# Nanobody variants against a DUF2185 domain-containing protein

The target is a bacterial DUF2185 domain-containing protein.

Target sequence: MKFPFEDAPNMATITCCHVIDREKPILYVSHDADDGMWQFLCGEVHELEDGKIVSLYKIFDMDNTVGALYKMPCGYCAERAAVTEGWTIRKK

Starting nanobody, numbered sequentially along the chain: QVQLVETGGGLVQPGGSLRLSCTASGYSSVYAISNWVRQAPGKGLEWLSGINGDGDSKYYVDSVKGRFTISRDNAKNTLYLQMNSLQPDDTAVYFCARRDLATRRGDGKIYWGQGTQVTVSS

Structure prediction before any mutation:
Amino acid sequence: MKFPFEDAPNMATITCCHVIDREKPILYVSHDADDGMWQFLCGEVHELEDGKIVSLYKIFDMDNTVGALYKMPCGYCAERAAVTEGWTIRKK
Amino acid sequence: QVQLVETGGGLVQPGGSLRLSCTASGYSSVYAISNWVRQAPGKGLEWLSGINGDGDSKYYVDSVKGRFTISRDNAKNTLYLQMNSLQPDDTAVYFCARRDLATRRGDGKIYWGQGTQVTVSS
């Protein structure tokens, strides 16, 4: 899948160590209203030290199924039960 | 209550350097993802740089890469921004911010400092 986001590929995003270490899939995505930050998280309860900063391209390279969310506006989030499932999008 | 206090701003000539500090107190996690944000006169907020809790991941916007360095000292609960090669268009109020991670049940919160003025003028 071609990189579909209008945001720059080098844009900083937030993820968790569980995703980066490939221990857990991306199941929760937030497009934050305050600053347009994207968060790509495993969806489990986190400690604050679990947070990591990576490029949007790195996230897409790890899991291109997040590309389906490219039009999700700021202030919205998406969740899914598994990588093979569709996203449920809601306003935060 | 979380309180973030920025220091280190001031007047500097073009080409100069400043080091900003942001010390957190109250109920604030030392490990929160932390950011520097600036607002130039008549402009919106620009999110310049961020660093994760243990300092092993960082970002910078292109306009400050190579000139600004973000760092943290978790023992002092303090965030830093070393600013080198300052130019007049770096003139702004600089804020620190701390951010919680989002959860399935709630949003991350952003905690803001009061800002410190940086003026670059000959």

All structures and outcomes here are computed predictions, not experimental measurements.

## Trial 1

Q: Is R to K at position 99 likely to make the binder stickier toward the target?

A: Yes, likely far stickier. In CDR3, both side chains form salt bridges with the target's D32 and D35 and rest against I14 and M37. Lysine also fits against D35, while the binder's D100 and A102 gain contacts with target Q39. The smaller positive group may let the loop settle more closely. This variant becomes the working design.

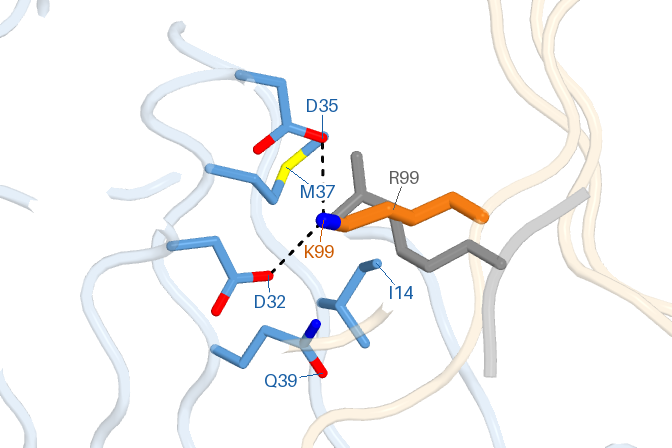
R to K at position 99, with the old side chain gray, the new one orange, and target I14, D32, D35, M37 and Q39 blue. Here and below, any dashes link polar atoms that lie close in one sampled model; the text counts only contacts that most of the models share.

## Trial 2

Q: Is the variant with G to E at position 106 expected to keep, gain or lose binding?

A: It is likely to gain binding. This CDR3 residue keeps its backbone hydrogen bond to target K92, and the binder's I33 and Y59 pick up contacts with target K52 and M11, respectively. The glutamate side chain has no steady partner, so the local contacts leave the gain unexplained. The mutation is carried forward.

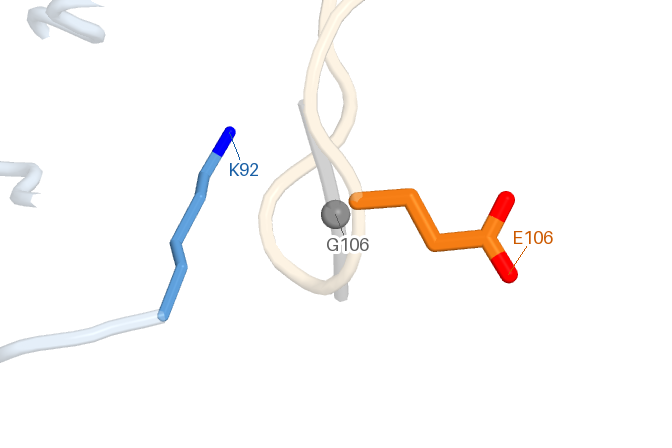
G to E at position 106, beside target K92.

## Trial 3

Q: What is the predicted binding outcome of E to Q at position 106?

A: No meaningful shift. Glutamine is similar in size but uncharged, and the backbone hydrogen bond to target K92 persists. This suggests that the advantage over glycine does not depend on negative charge. The working design keeps E106.

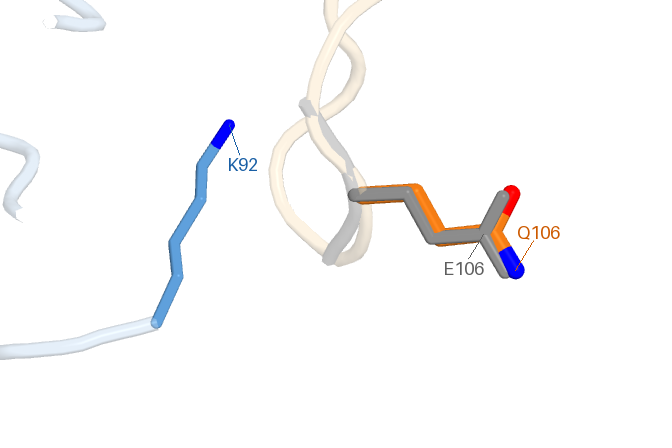
E to Q at position 106, beside target K92.

## Trial 4

Q: What is G to A at position 108 likely to do to binding?

A: Likely diminish it greatly. The CDR3 glycine makes a backbone hydrogen bond to target D32, whereas alanine only grazes D32, D34, Q39 and K92. The binder's L101 also loses contact with target I14. The loop may need the small size or backbone freedom of glycine here, and G108 stays.

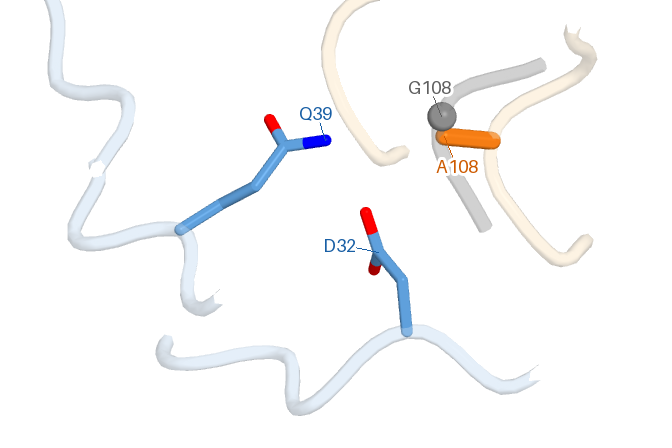
G to A at position 108, with target D32 and Q39.

## Trial 5

Q: If you try T to W at position 103, what outcome for binding do you anticipate?

A: A predicted decline. With threonine, this part of the CDR3 backbone hydrogen-bonds to the target's Y28 and K92. Tryptophan gives up those bonds and lies against E44 and V45 instead. The binder's R105 also comes close to the like-charged target R90, so the bulky ring probably rearranges the loop unfavorably. T103 is retained.

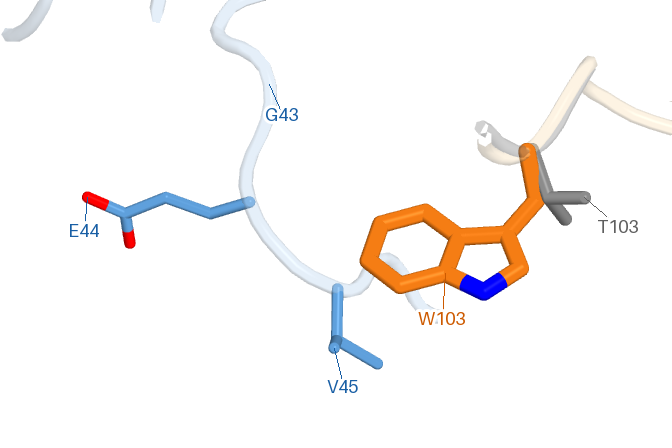
T to W at position 103, with target G43, E44 and V45.

## Trial 6

Q: Is G to N at position 108 predicted to compromise recognition of the target?

A: Yes, recognition is expected to suffer. Asparagine replaces glycine's backbone hydrogen bond to target D32 with side-chain bonds to D32 and K92. These may partly repay the cost of adding a side chain, which would explain why it fares less badly than alanine. The working design keeps glycine.

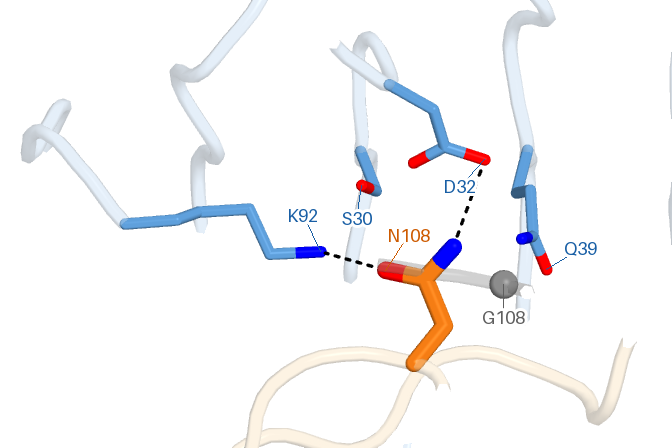
G to N at position 108, with target S30, D32, Q39 and K92.

## Trial 7

Q: Is R to M at position 104 likely to make the binder stickier?

A: No, binding is likely unchanged. The CDR3 arginine forms a salt bridge with target E79 and a hydrogen bond to the backbone of G43. Methionine loses both, but still lies along Y28, touches E79 and keeps the backbone bond to R90. A long side chain and that backbone bond may be enough here. R104 stays.

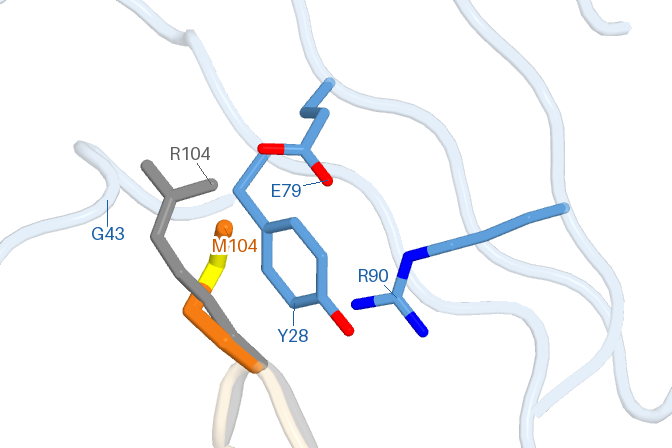
R to M at position 104, with target Y28, G43, E79 and R90.

## Trial 8

Q: Should we expect I to T at position 110 to keep, gain or lose binding?

A: It is likely to lose binding. Isoleucine, late in CDR3, leans on target D35. Threonine hydrogen-bonds to D35 and, through its backbone, to D34, but the binder's W47 and L101 lose their respective contacts with target M37 and I14. The new polar bonds apparently fail to compensate for the lost nonpolar contact, and I110 remains.

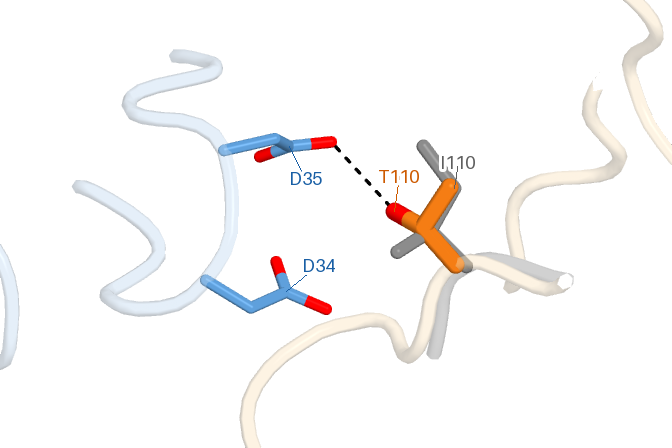
I to T at position 110, with target D34 and D35.

## Trial 9

Q: What binding outcome is predicted for K to F at position 58?

A: An improvement. Either residue at this CDR2 position only brushes target I53, so the effect is probably indirect. The binder's D54 gains a salt bridge with target K52, its S57 moves its close contact from K52 to I53, and its R98 reaches target L48, although its I33 and W47 give up some contact. F58 joins K99 and E106 in the working design.

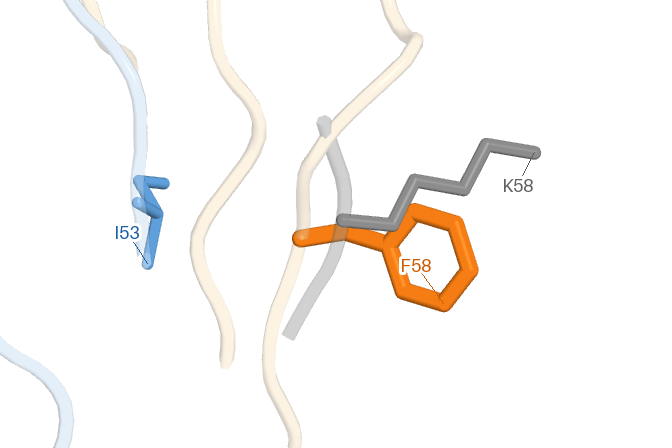
K to F at position 58, near target I53.

## Trial 10

Q: What is D to E at position 54 likely to do to binding?

A: Likely nothing. Either acid reaches from CDR2 to form a salt bridge with target K52, whose flexible side chain can presumably accommodate the extra length. The binder's L101 gains contact with target D50 without evident benefit. D54 is kept.

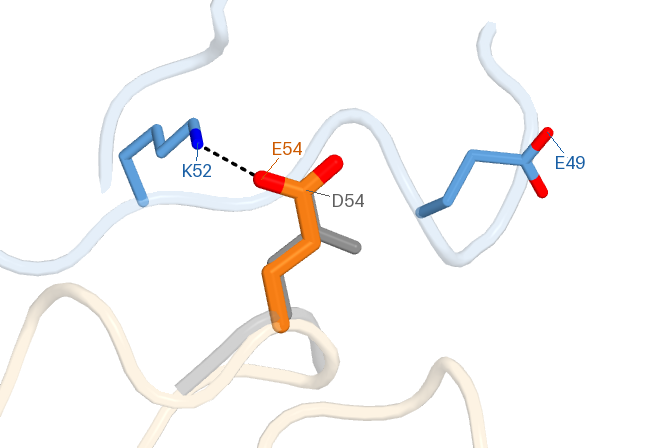
D to E at position 54, with target E49 and K52.

## Trial 11

Q: What would you anticipate for binding from R to I at position 98?

A: A predicted decline. Arginine, at the base of CDR3, lies against L48 in a target helix. Isoleucine makes no lasting contact with the target, and the binder's L101 loses touch with target L41. Although a hydrophobic residue might seem a natural partner for leucine, this one appears to lack the reach. R98 stays.

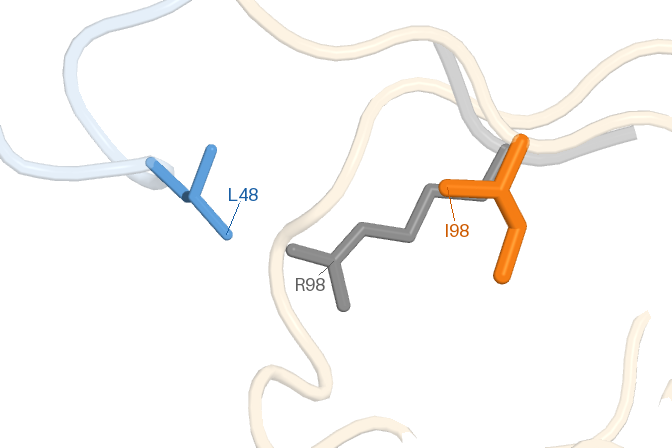
R to I at position 98, near target L48.

## Trial 12

Q: Is K to Y at position 99 expected to compromise recognition?

A: Yes, predicted recognition is severely compromised. Tyrosine still touches target I14 and hydrogen-bonds to D35, but the salt bridges to D32 and D35 disappear, as does the contact with M37. The binder shifts on the target, and its N52 and D100 lose hydrogen bonds. This acidic patch seems to need a positive charge, which a bulky neutral ring cannot supply. K99 is retained.

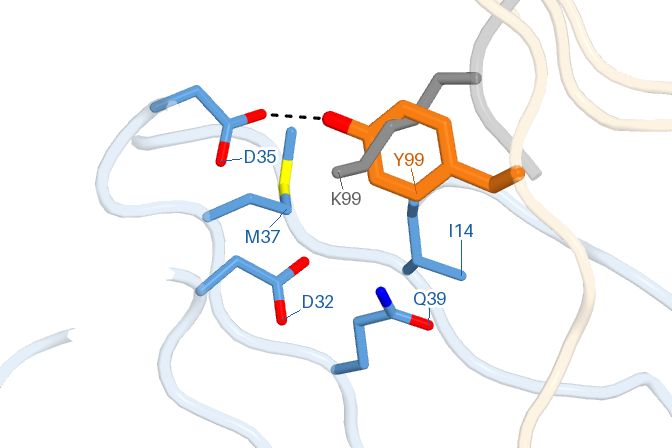
K to Y at position 99, with target I14, D32, D35, M37 and Q39.

## Trial 13

Q: Is R to M at position 98 likely to make the binder stickier?

A: No, likely far less sticky. Like isoleucine, methionine fails to hold the contact with target L48, and the binder's L101 again parts from target L41. Arginine may both reach the helix and support the shape of CDR3. The contacts do not explain why methionine costs more than isoleucine. The working design keeps R98.

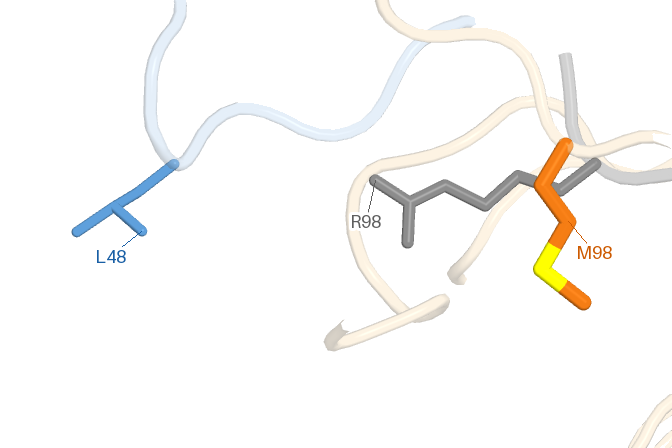
R to M at position 98, near target L48.

## Trial 14

Q: Is the variant with D to T at position 56 expected to keep, gain or lose binding?

A: It is likely to keep it. The salt bridge from this CDR2 residue to target K52 becomes a hydrogen bond, and the binder's D54 also loses its salt bridge to that lysine. A neutral polar partner therefore seems sufficient for K52. With no gain, D56 stays.

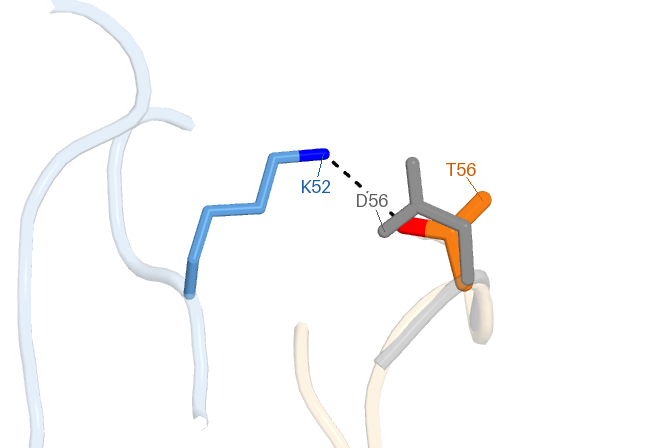
D to T at position 56, beside target K52.

## Trial 15

Q: What is the modelled binding outcome of D to Y at position 107?

A: A reduction. The CDR3 aspartate forms a salt bridge with target K92 and hydrogen-bonds to the backbone of A33, despite sitting near the like-charged D32. With tyrosine, the binder repositions and the ring meets target I14, L41, L48 and G51. The binder's K99 loses its salt bridge to target D32, and its R98 leaves target L48. The new contacts apparently do not make up for those displaced, so D107 remains.

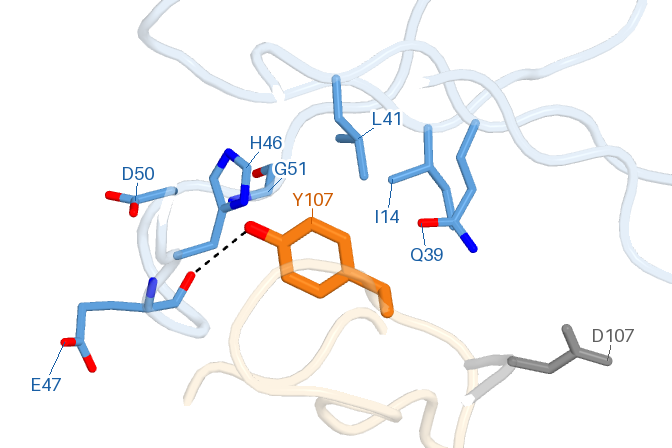
D to Y at position 107, with the old binder laid onto the new pose and target residues including I14, Q39, L41 and G51.

## Trial 16

Q: What is I to H at position 110 likely to do to binding?

A: Likely diminish it sharply. Histidine keeps isoleucine's contact with target D35 and adds a hydrogen bond, but the binder's L101 loses target I14 and L41. Threonine also draws L101 away from I14, which suggests that isoleucine helps hold CDR3 against the target's hydrophobic surface. I110 is kept.

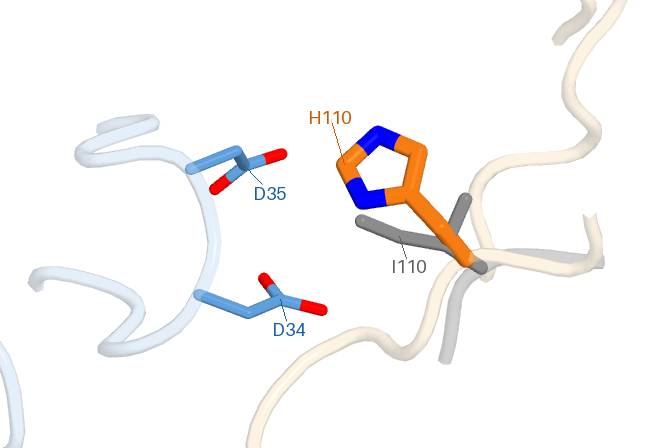
I to H at position 110, with target D34 and D35.

## Trial 17

Q: If you try S to M at position 34, what do you anticipate for binding?

A: Essentially no change is predicted. Neither residue at this CDR1 position touches the target consistently, which probably explains the tolerance. A hydrogen bond appears between binder D62 and target N10 without an evident payoff. The working design keeps S34.

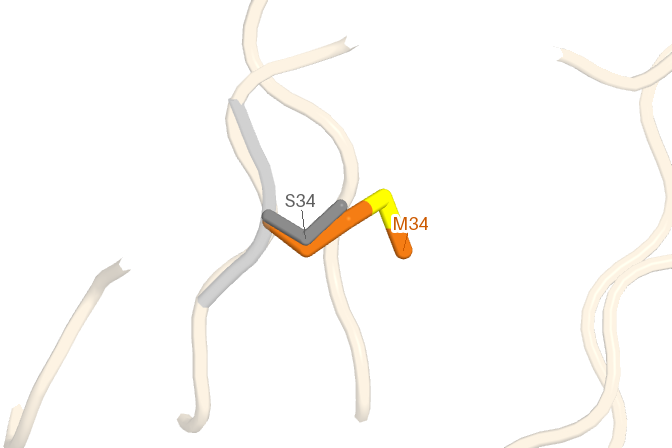
S to M at position 34, with no target residue close enough to be drawn.

## The best design

The best design carries R to K at position 99, G to E at position 106 and K to F at position 58. Its predicted binding is far better than that of the starting nanobody, and its interface is modelled with confidence.

Final sequence: QVQLVETGGGLVQPGGSLRLSCTASGYSSVYAISNWVRQAPGKGLEWLSGINGDGDSFYYVDSVKGRFTISRDNAKNTLYLQMNSLQPDDTAVYFCARKDLATRREDGKIYWGQGTQVTVSS

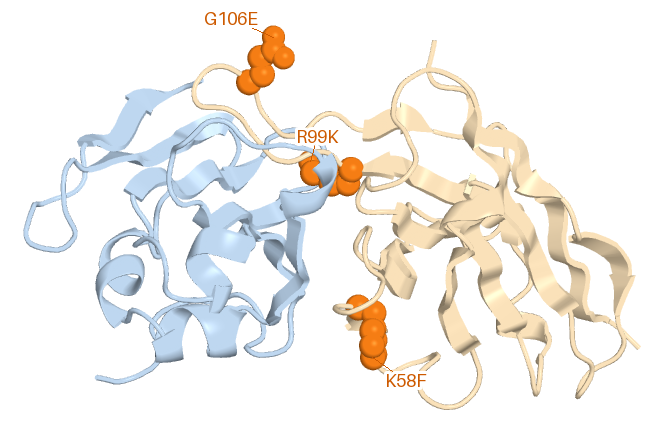
The whole final complex, with the target pale blue, the binder pale orange and the side chains that differ from the start as orange spheres.

## What this target wants from a binder

The predictions favor an interface led by CDR3, with a positive charge at binder position 99 facing the target's D32 and D35. Lysine suits it much better than arginine. They also favor arginine at 98 against target L48, aspartate at 107 beside target K92, glycine at 108 and isoleucine at 110. Between these, the binder's L101 covers target I14 and L41, and the loop backbone hydrogen-bonds to target Q39, Y28, R90 and K92.

CDR1 and CDR2 supply further nonpolar contact through Y31, I33 and Y59, though no trial varies them. Phenylalanine is preferred to lysine at 58, probably for indirect reasons. Elsewhere the predictions allow a choice: glutamate or glutamine at 106, arginine or methionine at 104, either acid at 54, and aspartate or threonine at 56.

The predictions disfavor large aromatic residues at 99, 103 and 107, nonpolar replacements at 98, polar replacements at 110 and added side chains at 108. Several of these mutations make new contacts and still lower predicted binding, so each new contact should be weighed against what the rest of CDR3 gives up.